Reshaping a nanobody against a PH domain-like protein

The target is a PH domain-like protein from Neocallimastigaceae, possibly one domain of a longer chain. All structures and binding outcomes here are computed, not measured.

Target: MDTAQKHAINLSVLKRYDNSITTIIESSSHVVVYSFEPSLQTWKKKGIEGTMFIFRRTKEPTTGFLVMNRLTPDNLIVYITSNMEIEISGDFVIYKTADDDVNGLWIYEAKDRERVGALLQEYALKI

Starting nanobody: EVQLVESGGGLVRAGGSLRLSCAASLRSSSISILTMGWFRQDPGKEREFVAAIFMKLGATSYPDSVKGRFTISKDNARNAVYLQMNNLKPEDTAVYYCAVLTGVVSFNSGYAYWGQGTQVTVSS

This is the structural model for those sequences.
């Protein structure tokens, strides 16, 4: 399967989850999702890991990311709101949800870490 | 290395208030502070988590024993945190320690840098 065919298939899969998605901006092949446990002051796997896609859609918020979970059917989808807090820390991109929970995206590919983190921060600064 | 300087402890009557301060000094530009927090300990007991804040993200956490009474805040320019303690109770009596968690290196790294502690005594 060539790159163009793979991209088209990935976009069609994303559209089944959110039909307003129009564009895959970036991807990273192996991302593991963690949540911070405040009572223990530790990180715990959420049971979500797989290919991460940064996407654009027609509805507000116009950008987001999805981790296509290879462990269960339960994917992670996050819509990037203005001024969403995002931090790059080592192998992790760390973000705060609207409920003040803190999650981390562990990014296997070193070449992807800064690029993915910087894109997410850029989109969070736009209104 | 990270050095922590705490202040603000003392003696107060039940129902009173105190404000603790902690400033972090970084010895190396390669060290990044992820969270700063407060823990407390009575003699002969296990250290108890009291409050923490993500220095960049701003998310805060508290155990139920202090939620609503204690507030942690930060000053990123000074690498400092503050613990406002209101409606103090005799059971809040302890030595309060400031602590720093640096970066996400492993899943169970824990707090690596600790201050000397400041005594808080709440009389009935």
């Amino acid at each position: 399967m060539d790159t163009a065919q793979k991209h088209a298939i990935n976009l069609s899969v994303l559209k089944r989850y959110d039909n307003s998605i129009t564009t895959i901006i970036e991807s990273s092949s192996h991302v593991v999702v963690y949540s911070f446990e405040p009572s223990l002051q530790t990180w715990k796997k959420k049971g979500i890991e797989g290919t991460m896609f940064i996407f654009r859609r027609t509805k507000e918020p116009t950008t987001g990311f999805l981790v296509m979970n290879r462990l269960t059917p339960d994917n992670l989808i996050v819509y990037i709101t203005s001024n969403m807090e995002i931090e790059i820390s080592g192998d992790f991109v760390i973000y705060k949800t609207a409920d003040d929970d803190v999650n981390g995206l562990w990014i296997y590919e070193a070449k992807d870490r800064e690029r993915v983190g910087a894109l997410l921060q850029e989109y969070a600064l736009k209104i | 290395e990270v050095q922590l300087v705490e202040s603000g402890g003392g003696l107060v009557r039940a129902g009173g208030s105190l404000r603790l301060s902690c400033a972090a000094s970084l010895r190396s530009s390669s060290i990044s502070i992820l969270t700063m927090g407060w823990f407390r300990q009575d003699p002969g007991k296990e250290r108890e988590f009291v409050a923490a804040i993500f220095m960049k993200l701003g998310a805060t956490s508290y155990p139920d024993s202090v939620k609503g009474r204690f507030t942690i805040s930060k000053d990123n320019a000074r690498n400092a945190v503050y613990l406002q303690m209101n409606n103090l109770k005799p059971e809040d009596t302890a030595v309060y320690y400031c602590a720093v968690l640096t970066g996400v290196v492993s899943f169970n790294s824990g707090y690596a840098y600790w201050g000397q502690g400041t005594q808080v005594t709440v009389s009935s």

Numbering runs sequentially along each chain, not by an antibody scheme. The nanobody sits mainly against the target's strands. In CDR2, F54 rests on target F36, W43 and V102, while K56 and L57 lie around target E87. CDR1's L34 meets target W43 and I94. Framework F49 touches target Q41, to which S61 and CDR3's Y111 hydrogen-bond. Each mutant changes the parent, the best nanobody so far.

How do T35Q and A59W together affect binding?

Prediction: positively, and this becomes the parent. Both original residues hardly reach the target. In CDR1, the longer Q35 touches target F36 and hydrogen-bonds to W43. In CDR2, W59 bonds to target E85 and covers I94 through K96 and V102. Added reach probably helps, though neither change is tested alone.

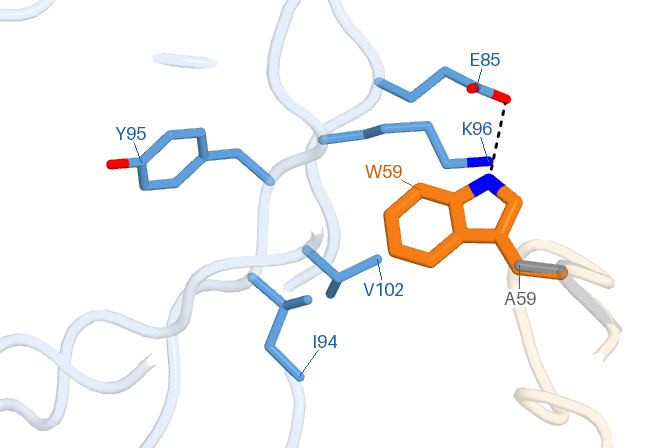
A59W near target E85, I94, K96 and V102, with old side chains gray, new ones orange and target residues blue. In every panel, a dashed line is a polar contact in that particular model; a bond that most other predictions lack is treated as absent in the text.

Is G58S with W59S and V105G a gain-of-binding mutant?

Prediction: yes, and it becomes the parent. Position 59 gives up its broad packing, but S58, previously without steady contact, hydrogen-bonds to target E85 and K96 through both backbone and hydroxyl. G105's backbone bonds to target D91, and CDR3's F107 gains target W43 and F92. Serine plausibly suits the charged pair, though credit is shared.

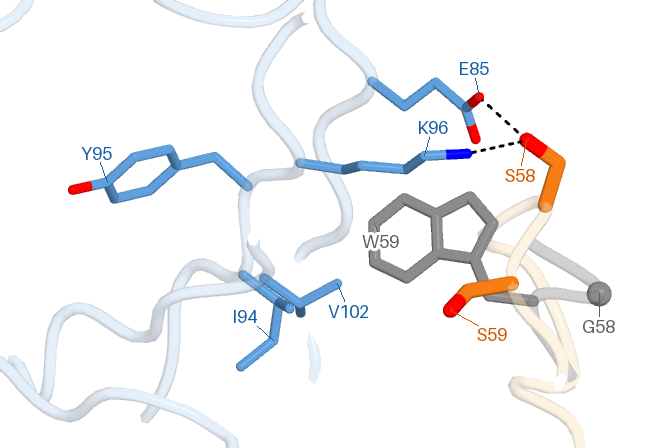
W59S and G58S beside target E85, I94, K96 and V102.

True or false: with I33T, G103N and Y111F, the nanobody binds less well than the parent.

Prediction: true, far less well, so the parent stays. Position 33 remains marginal. CDR3's N103 touches target S89 but loses glycine's backbone bond to D91, while F111 lacks the hydroxyl that bonded to target Q41. S58 also loses its backbone bond to target E85. No single cause is isolated.

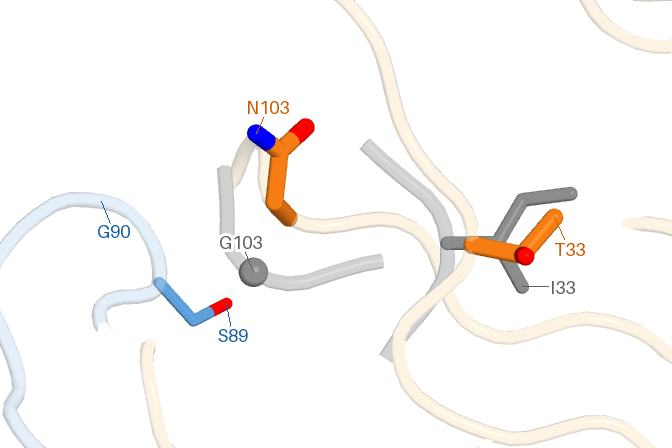
G103N and I33T with target S89 and G90.

Do F54W and S106F favour binding or disfavour it?

Prediction: they disfavour it and are dropped. W54 meets the same target F36, W43 and V102 as phenylalanine, and CDR3's F106, like the serine, only grazes the target. Binder L34 and Q35 lose their contacts with target W43, so the extra bulk may unsettle neighbours.

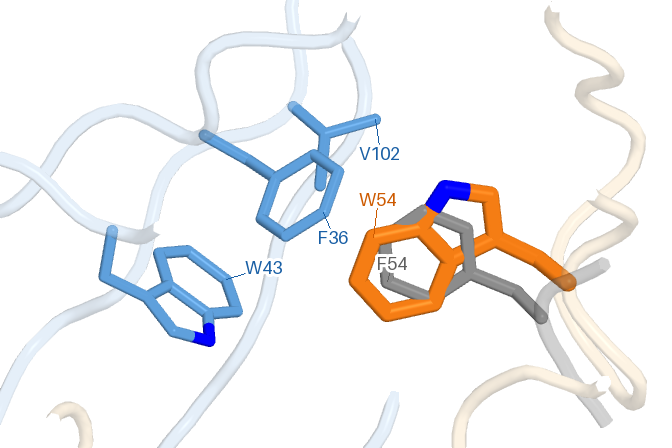
F54W against target F36, W43 and V102.

Is binding enhanced by K56Y, S61I and F107W?

Prediction: no, it is greatly diminished, and the parent stays. In the parent, K56 lies against the target's acidic E87, S61 skims target Q41, and F107 nestles among target Y34, W43 and F92. Lost charge or added bulk could matter, but the mutant cannot be placed reliably enough to tell.

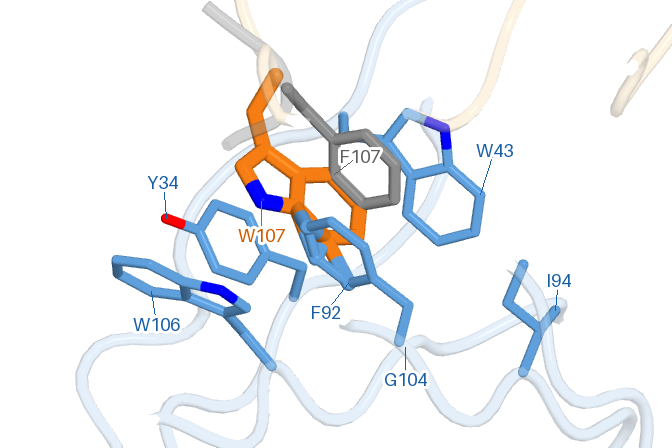
F107W with target Y34, W43, F92 and W106.

What effect do L34F, V104A and F107I have on binding?

Prediction: a strongly negative one, so they are discarded. F34 adds target E87 and S89 to leucine's contacts. In CDR3, A104 loses valine's faint touch on target D91, and I107 keeps target W43 but loses Y34 and F92. Thinner coverage of these aromatics may contribute.

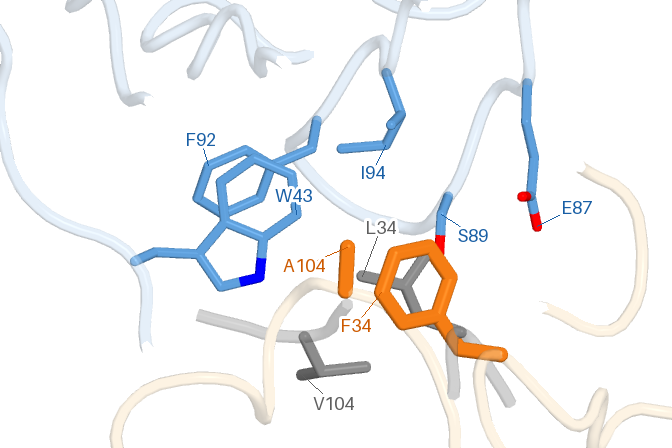
L34F and V104A near target W43, E87, S89, F92 and I94.

Should S32T count as a gain-of-binding change?

Prediction: no, it is about neutral and is not kept. Serine and threonine at this CDR1 position both just brush target S89, so the added methyl apparently has little to do.

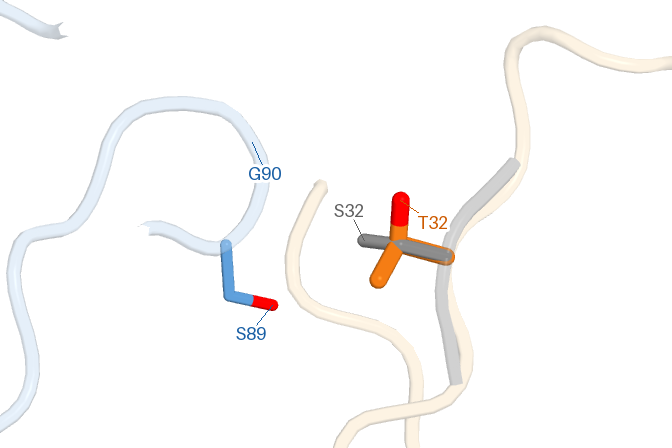
S32T beside target S89 and G90.

True or false: Y111N leaves the nanobody binding less well than the parent.

Prediction: false; it binds better and becomes the parent. Tyrosine packed against and bonded to target Q41, whereas asparagine makes no lasting contact. Binder S61 now bonds to that glutamine, and V104 settles onto target W43 and F92, although L34 and Q35 lose their hold on W43. The benefit seems indirect, with the smaller residue perhaps letting the loops reseat.

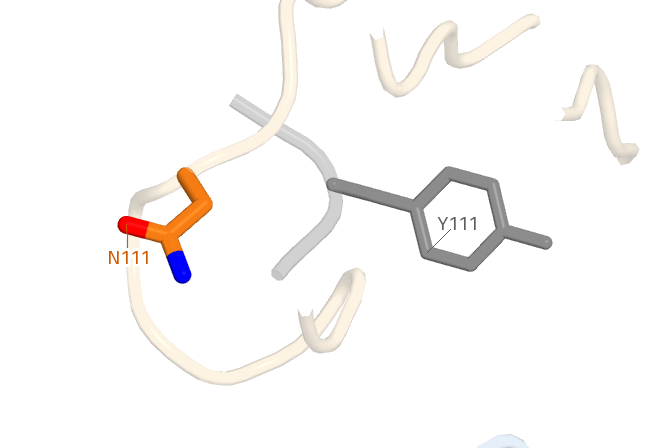
Y111N, with no target residue close enough to draw.

Does I33L favour binding or disfavour it?

Prediction: neither, it seems, and the parent stays. Both isomers scarcely reach target E87. Binder Q35 and L57 pick up packing on target F36 and I94, respectively, without evident benefit.

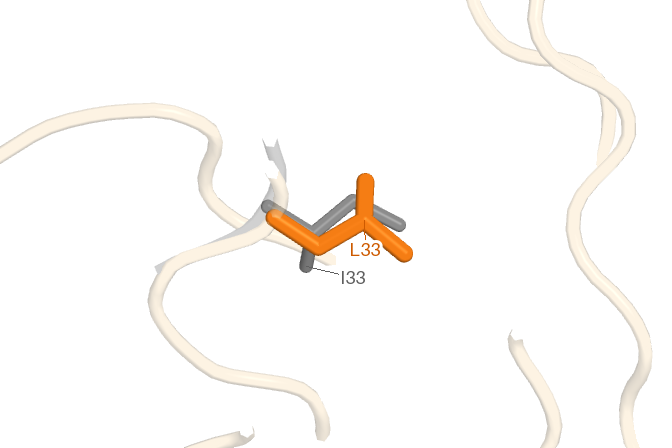
I33L, with no target residue near enough to show.

Do S61M, T102S and F107T enhance binding?

Prediction: no, they weaken it sharply and are dropped. The parent's T102 and F107 only skim target S89 and Q41, but S61 hydrogen-bonds to target Q41, a role methionine suits poorly. That explanation is tentative, because the mutant has no dependable pose.

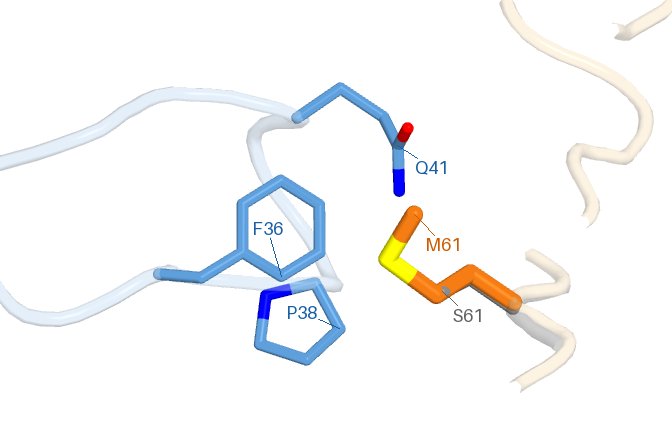
S61M on the parent's pose, near target F36, P38 and Q41.

What is the effect of V104L on binding?

Prediction: strongly negative, so valine stays. Valine packs against target W43, F92 and I94. Leucine keeps the first two but trades I94 for target Y34, and restored contacts from binder L34 and Q35 do not compensate. Both side chains are hydrophobic, suggesting that this patch is particular about size and shape.

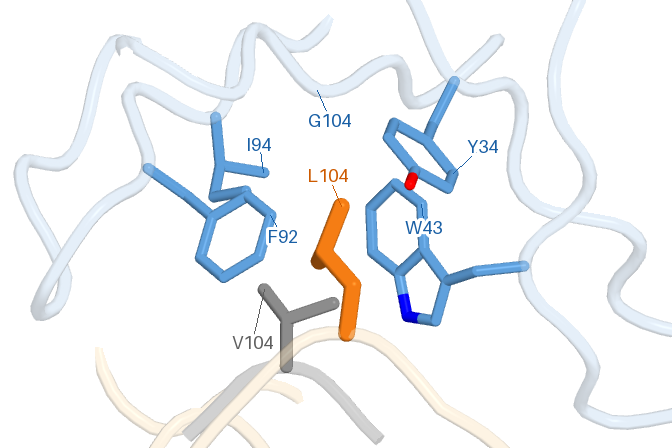
V104L among target Y34, W43, F92 and I94.

Is F54L with L57Y and S106D a gain-of-binding mutant?

Prediction: no, it loses much binding and is discarded. L54 no longer reaches target W43, and D106 loses serine's light touch on target Q41 and T42. Y57 spreads from target E85 onto I94, K96 and V102, while neighbouring S58 loses its bonds to E85. The wider packing may come at the expense of polar pairing.

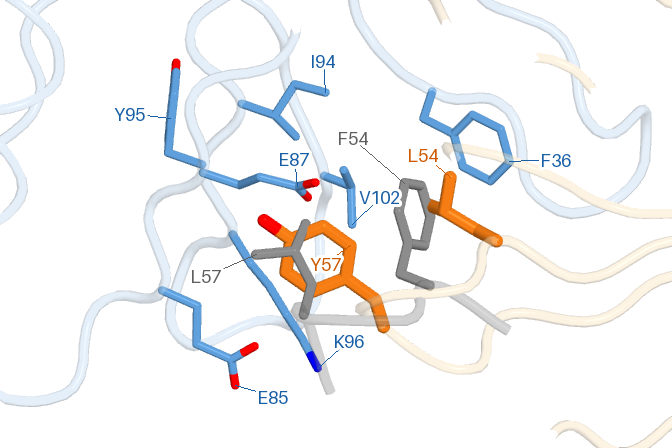
L57Y and F54L with target F36, E85, I94, K96 and V102.

True or false: I33D, L57Y and S106M make the nanobody bind less well than the parent.

Prediction: true, by a wide margin, and the parent stays. D33 could bring negative charge near target E87, Y57 enlarges the residue on target E85, and M106 lengthens one near target T42. With no trustworthy pose, the cause remains open.

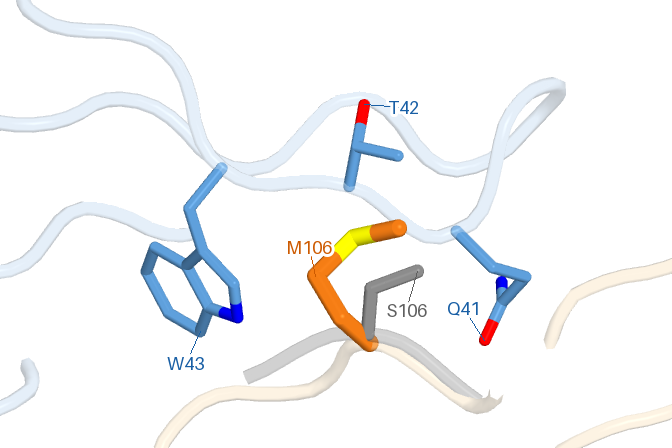
S106M on the parent's pose, beside target Q41, T42 and W43.

Do I33T, L34Y and S106L favour binding or disfavour it?

Prediction: they strongly disfavour it and are not kept. T33 drifts out of contact, Y34 extends from target I94 to E87 and S89, and L106 packs against target T42. Meanwhile S58 loses bonds to target E85 and K96, suggesting that the bulkier residues shift CDR2.

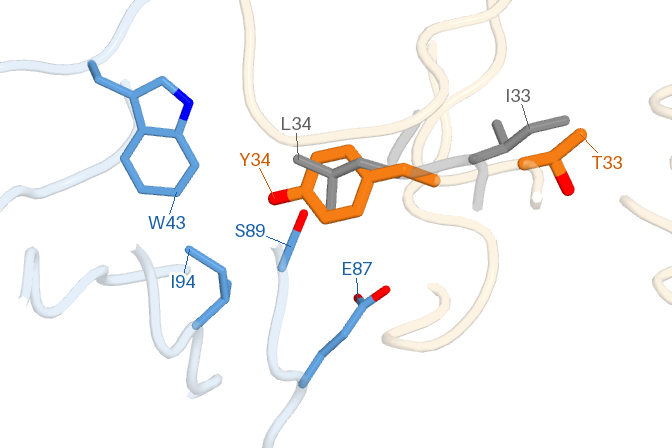
L34Y and I33T near target W43, E87, S89 and I94.

Is binding enhanced by A52N, K56Y and L57Y?

Prediction: no, it falls steeply, and the parent stays. In CDR2, N52 packs on target F36 and Q41, where alanine hardly reached. Y56 still meets target E87, but without lysine's charge. Y57 gains packing and bonds to the target backbone at E87 and I94, yet S58 again loses bonds to target E85 and K96, which may outweigh those gains.

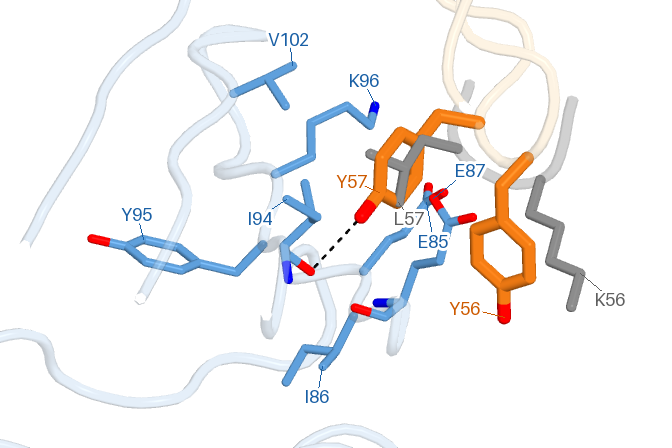
L57Y and K56Y with target E85, E87, I94 and K96.

The best design overall carries T35Q, G58S, A59S, V105G and Y111N. It is predicted to bind far better than the start, with a confidently modelled interface.

Final nanobody: EVQLVESGGGLVRAGGSLRLSCAASLRSSSISILQMGWFRQDPGKEREFVAAIFMKLSSTSYPDSVKGRFTISKDNARNAVYLQMNNLKPEDTAVYYCAVLTGVGSFNSGNAYWGQGTQVTVSS

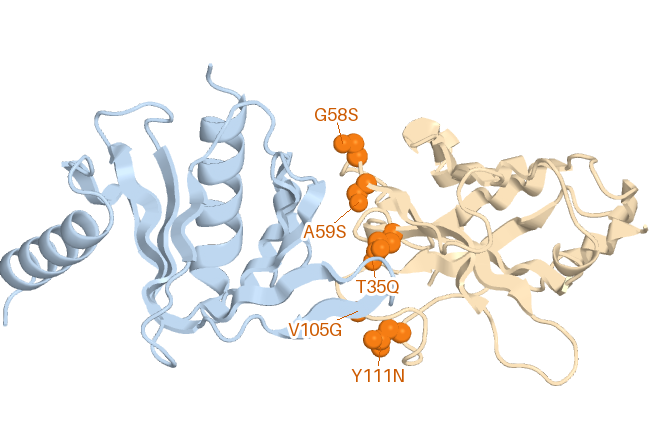
The final complex, with the target pale blue, the binder pale orange and side chains that differ from the start as orange spheres.

For this target, the predictions favour well-fitted hydrophobic side chains on the exposed strands: F54 on target F36, W43 and V102, V104 on target W43, F92 and I94, and L34 on target I94. They also favour small hydrogen-bonding residues, with S58 at target E85 and K96, and S61 at target Q41 alongside binder F49. K56 and L57 complete the interface at target E87 and E85, and position 111 does better with asparagine than tyrosine.

The predictions argue against leucine at 104. Less certainly, since these changes come only in combinations, they argue against aromatics at 34, 56 and 57, replacing F54 or S61, and anything that breaks S58's bonds. Conservative changes at 32 and 33 offer little, and extra contact alone does not ensure better predicted binding.